# Tuning a minibinder against a winged helix-turn-helix regulator

The binder covered a mostly helical surface on a winged helix-turn-helix transcriptional regulator from a Chloroflexota bacterium. Small and nonpolar side chains lined much of this surface, with charged ones around the edges.

Target sequence: MQVLSETELAGLVDRLVASELPGGRGIGAWSSLLRAHATLMRQLETDLEQQTGLALPDFDVLAQLAIAGGELRMTELANRALISRSGMTRRVARLVDEGLVGRADATADGRGVLVALTDAGVARLTETVPAHARGIAKYFVSRLEDEELAVLESALDKVTVDCTFG

Starting binder, 71 residues: MSEEEEELLRRFERLPPPFRKLFKAYVDFFFSEQPPIFKKMSDKEKLEILEKIIEEIEEVYEEYKEEKKKR

Folding the sequences together gives this model.
Amino acid sequence: MQVLSETELAGLVDRLVASELPGGRGIGAWSSLLRAHATLMRQLETDLEQQTGLALPDFDVLAQLAIAGGELRMTELANRALISRSGMTRRVARLVDEGLVGRADATADGRGVLVALTDAGVARLTETVPAHARGIAKYFVSRLEDEELAVLESALDKVTVDCTFG
Amino acid sequence: MSEEEEELLRRFERLPPPFRKLFKAYVDFFFSEQPPIFKKMSDKEKLEILEKIIEEIEEVYEEYKEEKKKR
């Protein structure tokens, strides 16, 4: 094992700092993804609540139920919404209080709670969709070229292969 | 095809591809055959919501065009 002189170490540091090391490309993309997600969610939440009074996470629950055909087990709903089971239980309880979903035992063995859209929940979802569509158009679709949208969709699909719900 | 459907189709066809694709996703959402969550809604009710959706998208497209002109 050889110990580098100060001159040799300075030369080595120069080479390590030079373009031979990839300069932040991967971490830059990662940081941009996180900032974009946080920024977009905040903008969408603000607009949706101001225009409709419905919080974006509550809209997401109603939408996930609709996509699934109107009902899901609590566990599956939580998986699709990417939050903990306990977090979803609390959110569903609030939506039950508002009359937007119903809750019932799903099985004879006592496992799982079935969550279903009510007629009021369907109406609430459908009246909220135009404001939601406006937000996606305004903050996301209009700010990117069609080619950028296509590449972005393809790239992000590669990193979410294990997280799909349907 | 009804007059409402014909007008909606004309509005759809005027949108550039990214906005058309966005609107199409909502058409598919409301008219999905599996699962048919919106089965209780009449076609007329579905078209009324879609009209509101395309109106919102059109407003954003007009804002987008104005922003490009300022460059």

All structures and outcomes here were computed, so each change in binding is a prediction that was not measured. Every step altered the incumbent, the best design so far, at several positions at once.

## Step 1: Y26H, F29H, F38Q, E56K

These changes brought a large predicted loss, with no reliable pose. The binder's Y26, F29 and F38 had covered target A133, A66 and V122, respectively, while E56 had paired with target R134. Polar replacements probably suited that surface poorly, and lysine could repel the arginine.

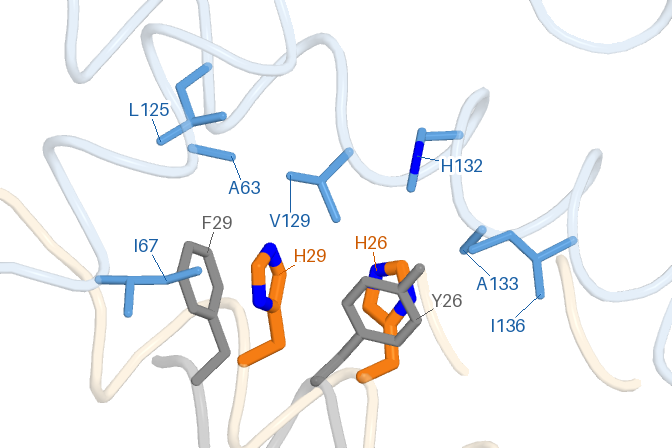
Y26H and F29H overlaid on the earlier pose near target I67, V129 and H132, with old side chains gray, new ones orange and target residues blue. These views use one predicted model apiece and draw its polar contacts as dashes; the discussion ignores those that don't recur across predictions.

## Step 2: Y26F, P35N, I53V

Predicted binding was essentially unchanged. F26 gave up the hydrogen bond to target H132 but still lay against V129 and A133, suggesting that the ring mattered more than its hydroxyl here. N35 only grazed the target, and the shorter V53 kept target P130 while losing V129.

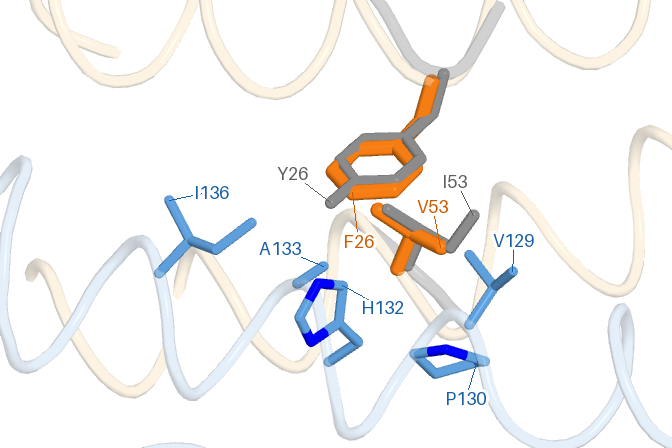
Y26F and I53V beside target V129, P130, H132 and A133.

## Step 3: E59D, E63D, Y64F

This variant matched the incumbent in silico. In the binder's fourth helix, D59 preserved the salt bridge to target R134 and D63 lost it, so the latter pairing looked dispensable. Position 64 merely brushed target S142 with either ring.

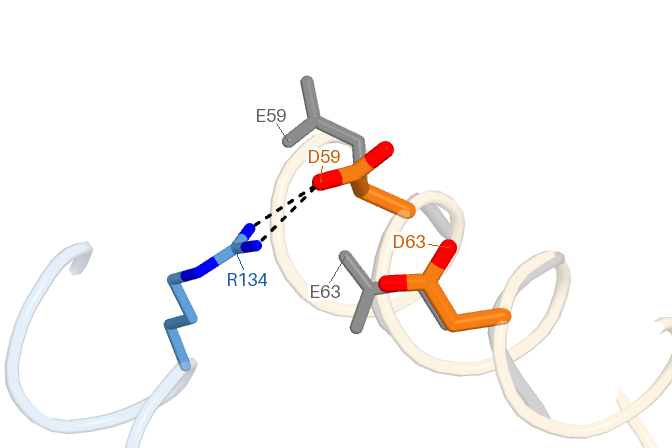
E59D and E63D with target R134.

## Step 4: P18L, F19M, Y26W, E59A

Predicted binding was far weaker, and no dependable pose emerged. The changes removed the F19 ring from target S142, replaced the proline beside target D146 and deleted an acid facing target R134. Tryptophan may also have been too bulky for the site Y26 occupied.

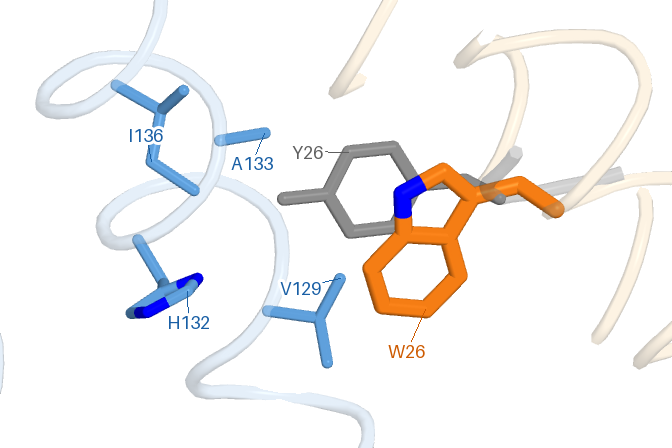
Y26W overlaid on the earlier pose among target V129, H132, A133 and I136.

## Step 5: P16S, F29K, P35N

This trio outperformed in silico and became the incumbent. In a binder loop, P35 had rested on target A68 and G69; N35 instead hydrogen-bonded to the backbone of target A66, which proline cannot do. K29 lay against target I67, and S16 made no lasting contact.

The binder's F30 shifted onto target A66 and L125, Y26 gained a hydrogen bond to the target's A133 backbone, and K21 lost its salt bridge to target D146. P35N had also appeared in the neutral step 2, so any benefit from it probably depended on its companions.

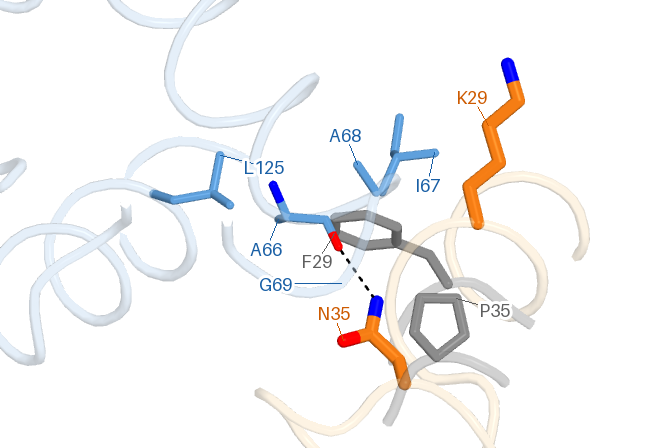
P35N and F29K near target A66, I67, A68 and G69.

## Step 6: I37V, K39E, I49S

The prediction hardly moved. V37 still fitted against target G69, L117 and V122, so a smaller branched side chain apparently sufficed. S49 retained only a faint touch on target T126, and the charge reversal at 39 lay outside the interface.

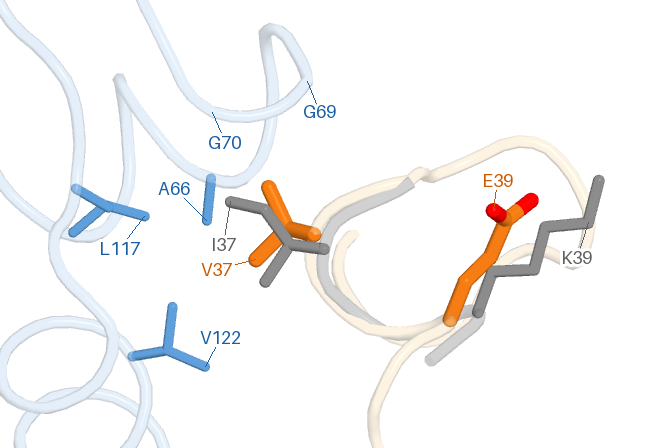
I37V and K39E with target A66, G69, L117 and V122.

## Step 7: Y26F, N35F, M41L, V60A

These four were predicted to diminish binding sharply. F26 and F35 could not form their predecessors' hydrogen bonds to target H132, A133 and A66. A60 kept target A137 but no longer reached R134 or K138, while position 41 remained marginal. Since Y26F had been tolerated in step 2, the accumulated losses seemed a likelier cause than that change alone.

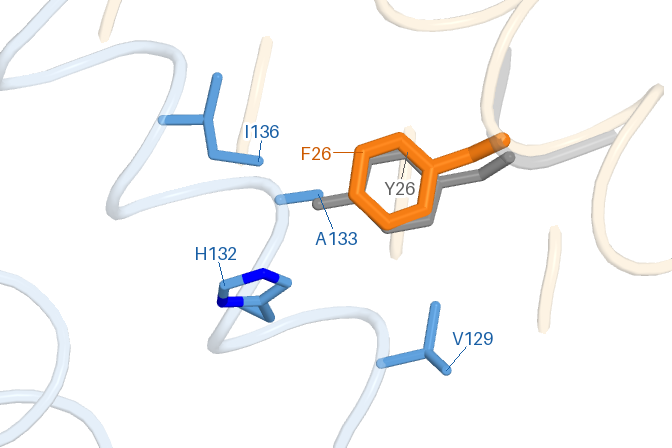
Y26F among target V129, H132, A133 and I136.

## Step 8: F19Y, L22M, I37N, I49N

The variant underperformed badly in silico and could not be placed with confidence. I37 had packed against target L117 and V122, where asparagine would plausibly bury an unsatisfied amide. I49 at target T126 also turned polar, and the side chains covering target I136 and V141 changed shape.

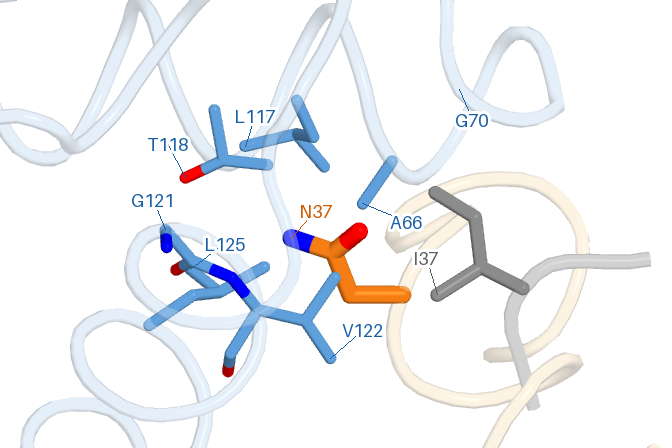
I37N overlaid on the earlier pose near target A66, L117 and V122.

## Step 9: F19Y, F30M, F38L, M41P

A steep predicted loss followed, leaving the pose uncertain. The binder's F30 and F38 had together covered target A66, L125 and T126. Methionine and leucine stayed nonpolar but perhaps filled that space less well. F19Y added a hydroxyl near target V141, and P41 may have strained a binder loop.

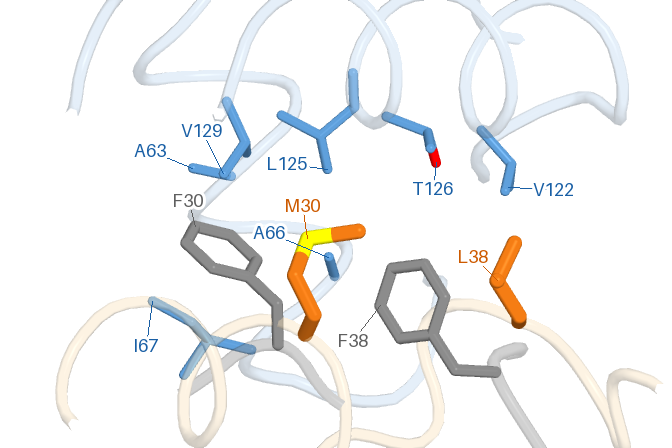
F30M and F38L near target A66, L125 and T126.

## Step 10: F19R, N35D, E63Q, Y64P

This design was predicted to bind much more weakly, without a trustworthy pose. R19 put a charge where a ring had met target V141, and D35 could not donate asparagine's side-chain hydrogen bond. Proline at 64, opposite target S142, probably disrupted the binder's helix. E63 had contributed little contact.

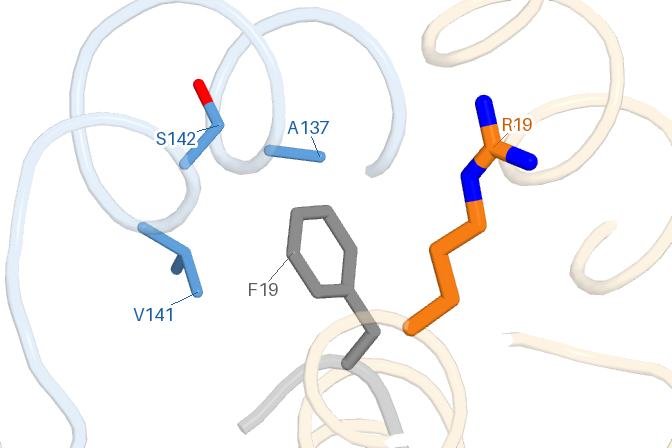
F19R beside target A137, V141 and S142.

## Step 11: F19Y, F38K, E56L

Predicted binding fell far below the incumbent's, with no settled pose. L56 could not pair with target R134, and K38 brought charge to the uncharged patch at target A66 and T126. F19Y had now accompanied repeated large losses, though never on its own.

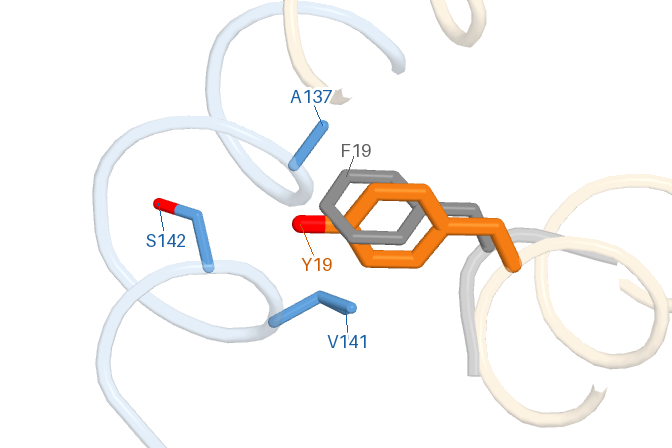
F19Y overlaid on the earlier pose beside target A137, V141 and S142.

## Step 12: I37V, F38Q, E63D

The combination underperformed in silico. Q38 abandoned the contacts with target A66 and T126, V37 shifted toward T126, and D63 lost a faint touch on target R134. I37V and E63D had each appeared in neutral steps, making the missing ring at 38 the main suspect.

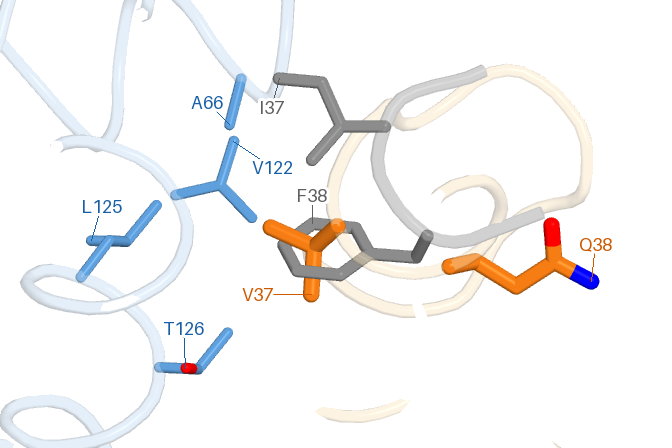
I37V and F38Q near target A66, V122 and T126, with the old binder overlaid on the new pose.

## Step 13: L22Y, Y26W, E56V, E59Y

The result was a large predicted loss and no credible pose. Larger rings at 22 and 26 may have crowded the target helix around A133 and I136. Both acids that had formed salt bridges with target R134 were also gone.

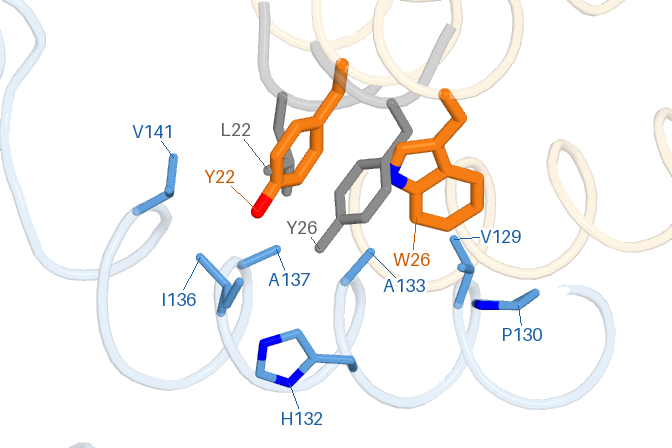
Y26W and L22Y near target H132, A133, I136 and A137.

## Step 14: P18G, I37V, I53V, R71Q

These changes were predicted to boost binding, and the variant took over as incumbent. P18 had leaned on target D146 and L149, whereas G18 hydrogen-bonded to D146 through its backbone, plausibly because replacing proline freed an amide NH. Nearby, the binder's P17 met target D146 and K21 paired with target E153.

V37 sat against target A66, G69 and V122, V53 kept target P130, and Q71 stayed clear. Both valines had featured in neutral steps, which pointed toward P18G without isolating it.

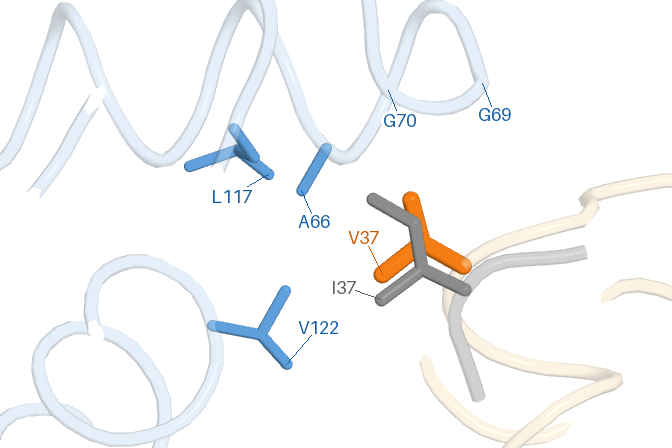
I37V among target A66, G69, G70, L117 and V122.

## Step 15: S16F, G18K, F19N, K68E

Predicted binding was much weaker. F16 reached target V141 and K18 paired with target E147, but these additions apparently did not offset the losses. N19 left target V141 and S142, E68 lost the salt bridge to target E145, and the binder's links to target D146 and E153 broke.

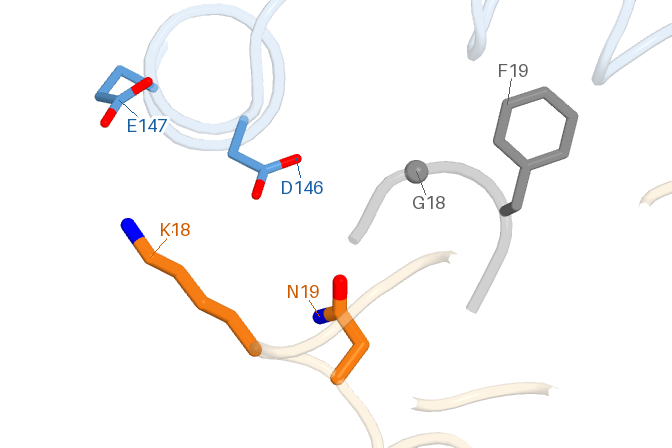
G18K and F19N with target D146 and E147, the old binder overlaid on the new pose.

## Step 16: F19L, P36G, K52Q, E59R

This set underperformed by a wide margin in silico. R59 placed a positive charge beside target R134, likely replacing attraction with repulsion, although the binder's E63 picked up a salt bridge there. L19 traded target S142 for A137, G36 scarcely reached target G69, and N35 lost a hydrogen bond to the target's I67 backbone. Q52 still contacted target P130.

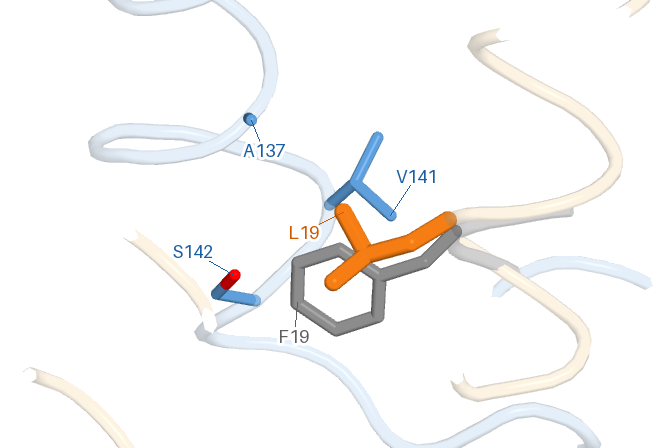
F19L beside target A137, V141 and S142.

## What the target wants

The step 14 design finished best, carrying P16S, P18G, F29K, P35N, I37V, I53V and R71Q. It was predicted to bind far more tightly than the start, with a confidently modelled interface.

Final sequence: MSEEEEELLRRFERLSPGFRKLFKAYVDKFFSEQNPVFKKMSDKEKLEILEKVIEEIEEVYEEYKEEKKKQ

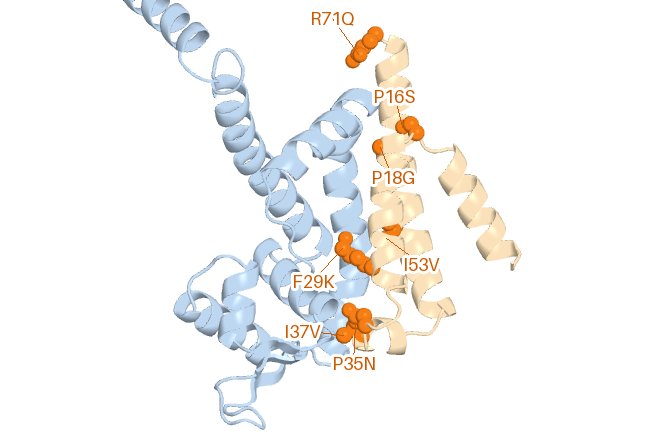
The final complex, with the target pale blue, the binder pale orange and side chains differing from the start as orange spheres.

Because changes came in groups, these preferences are inferences. The predictions favored a nonpolar centre on the binder: F19 on target V141, L22 on target I136 and A137, a tyrosine-sized ring at 26 over target V129 and A133, and F30 and F38 around target T126 and A66. Valine sufficed at 37 and 53, and the valine at 60 was retained against target A137 and K138.

Around that centre, they favored hydrogen-bond donors, with N35 facing the target's A66 and I67 backbone and G18 facing target D146. They also favored complementary charges: acids at 56 and 59 for target R134, and lysines at 21, 40 and 68 for target E153, D119 and E145.

The changes to avoid were those that accompanied predicted losses: replacing F19 or F38, putting tryptophan at 26 or a polar residue at 37, removing the acid at 56, and placing positive charge beside target R134.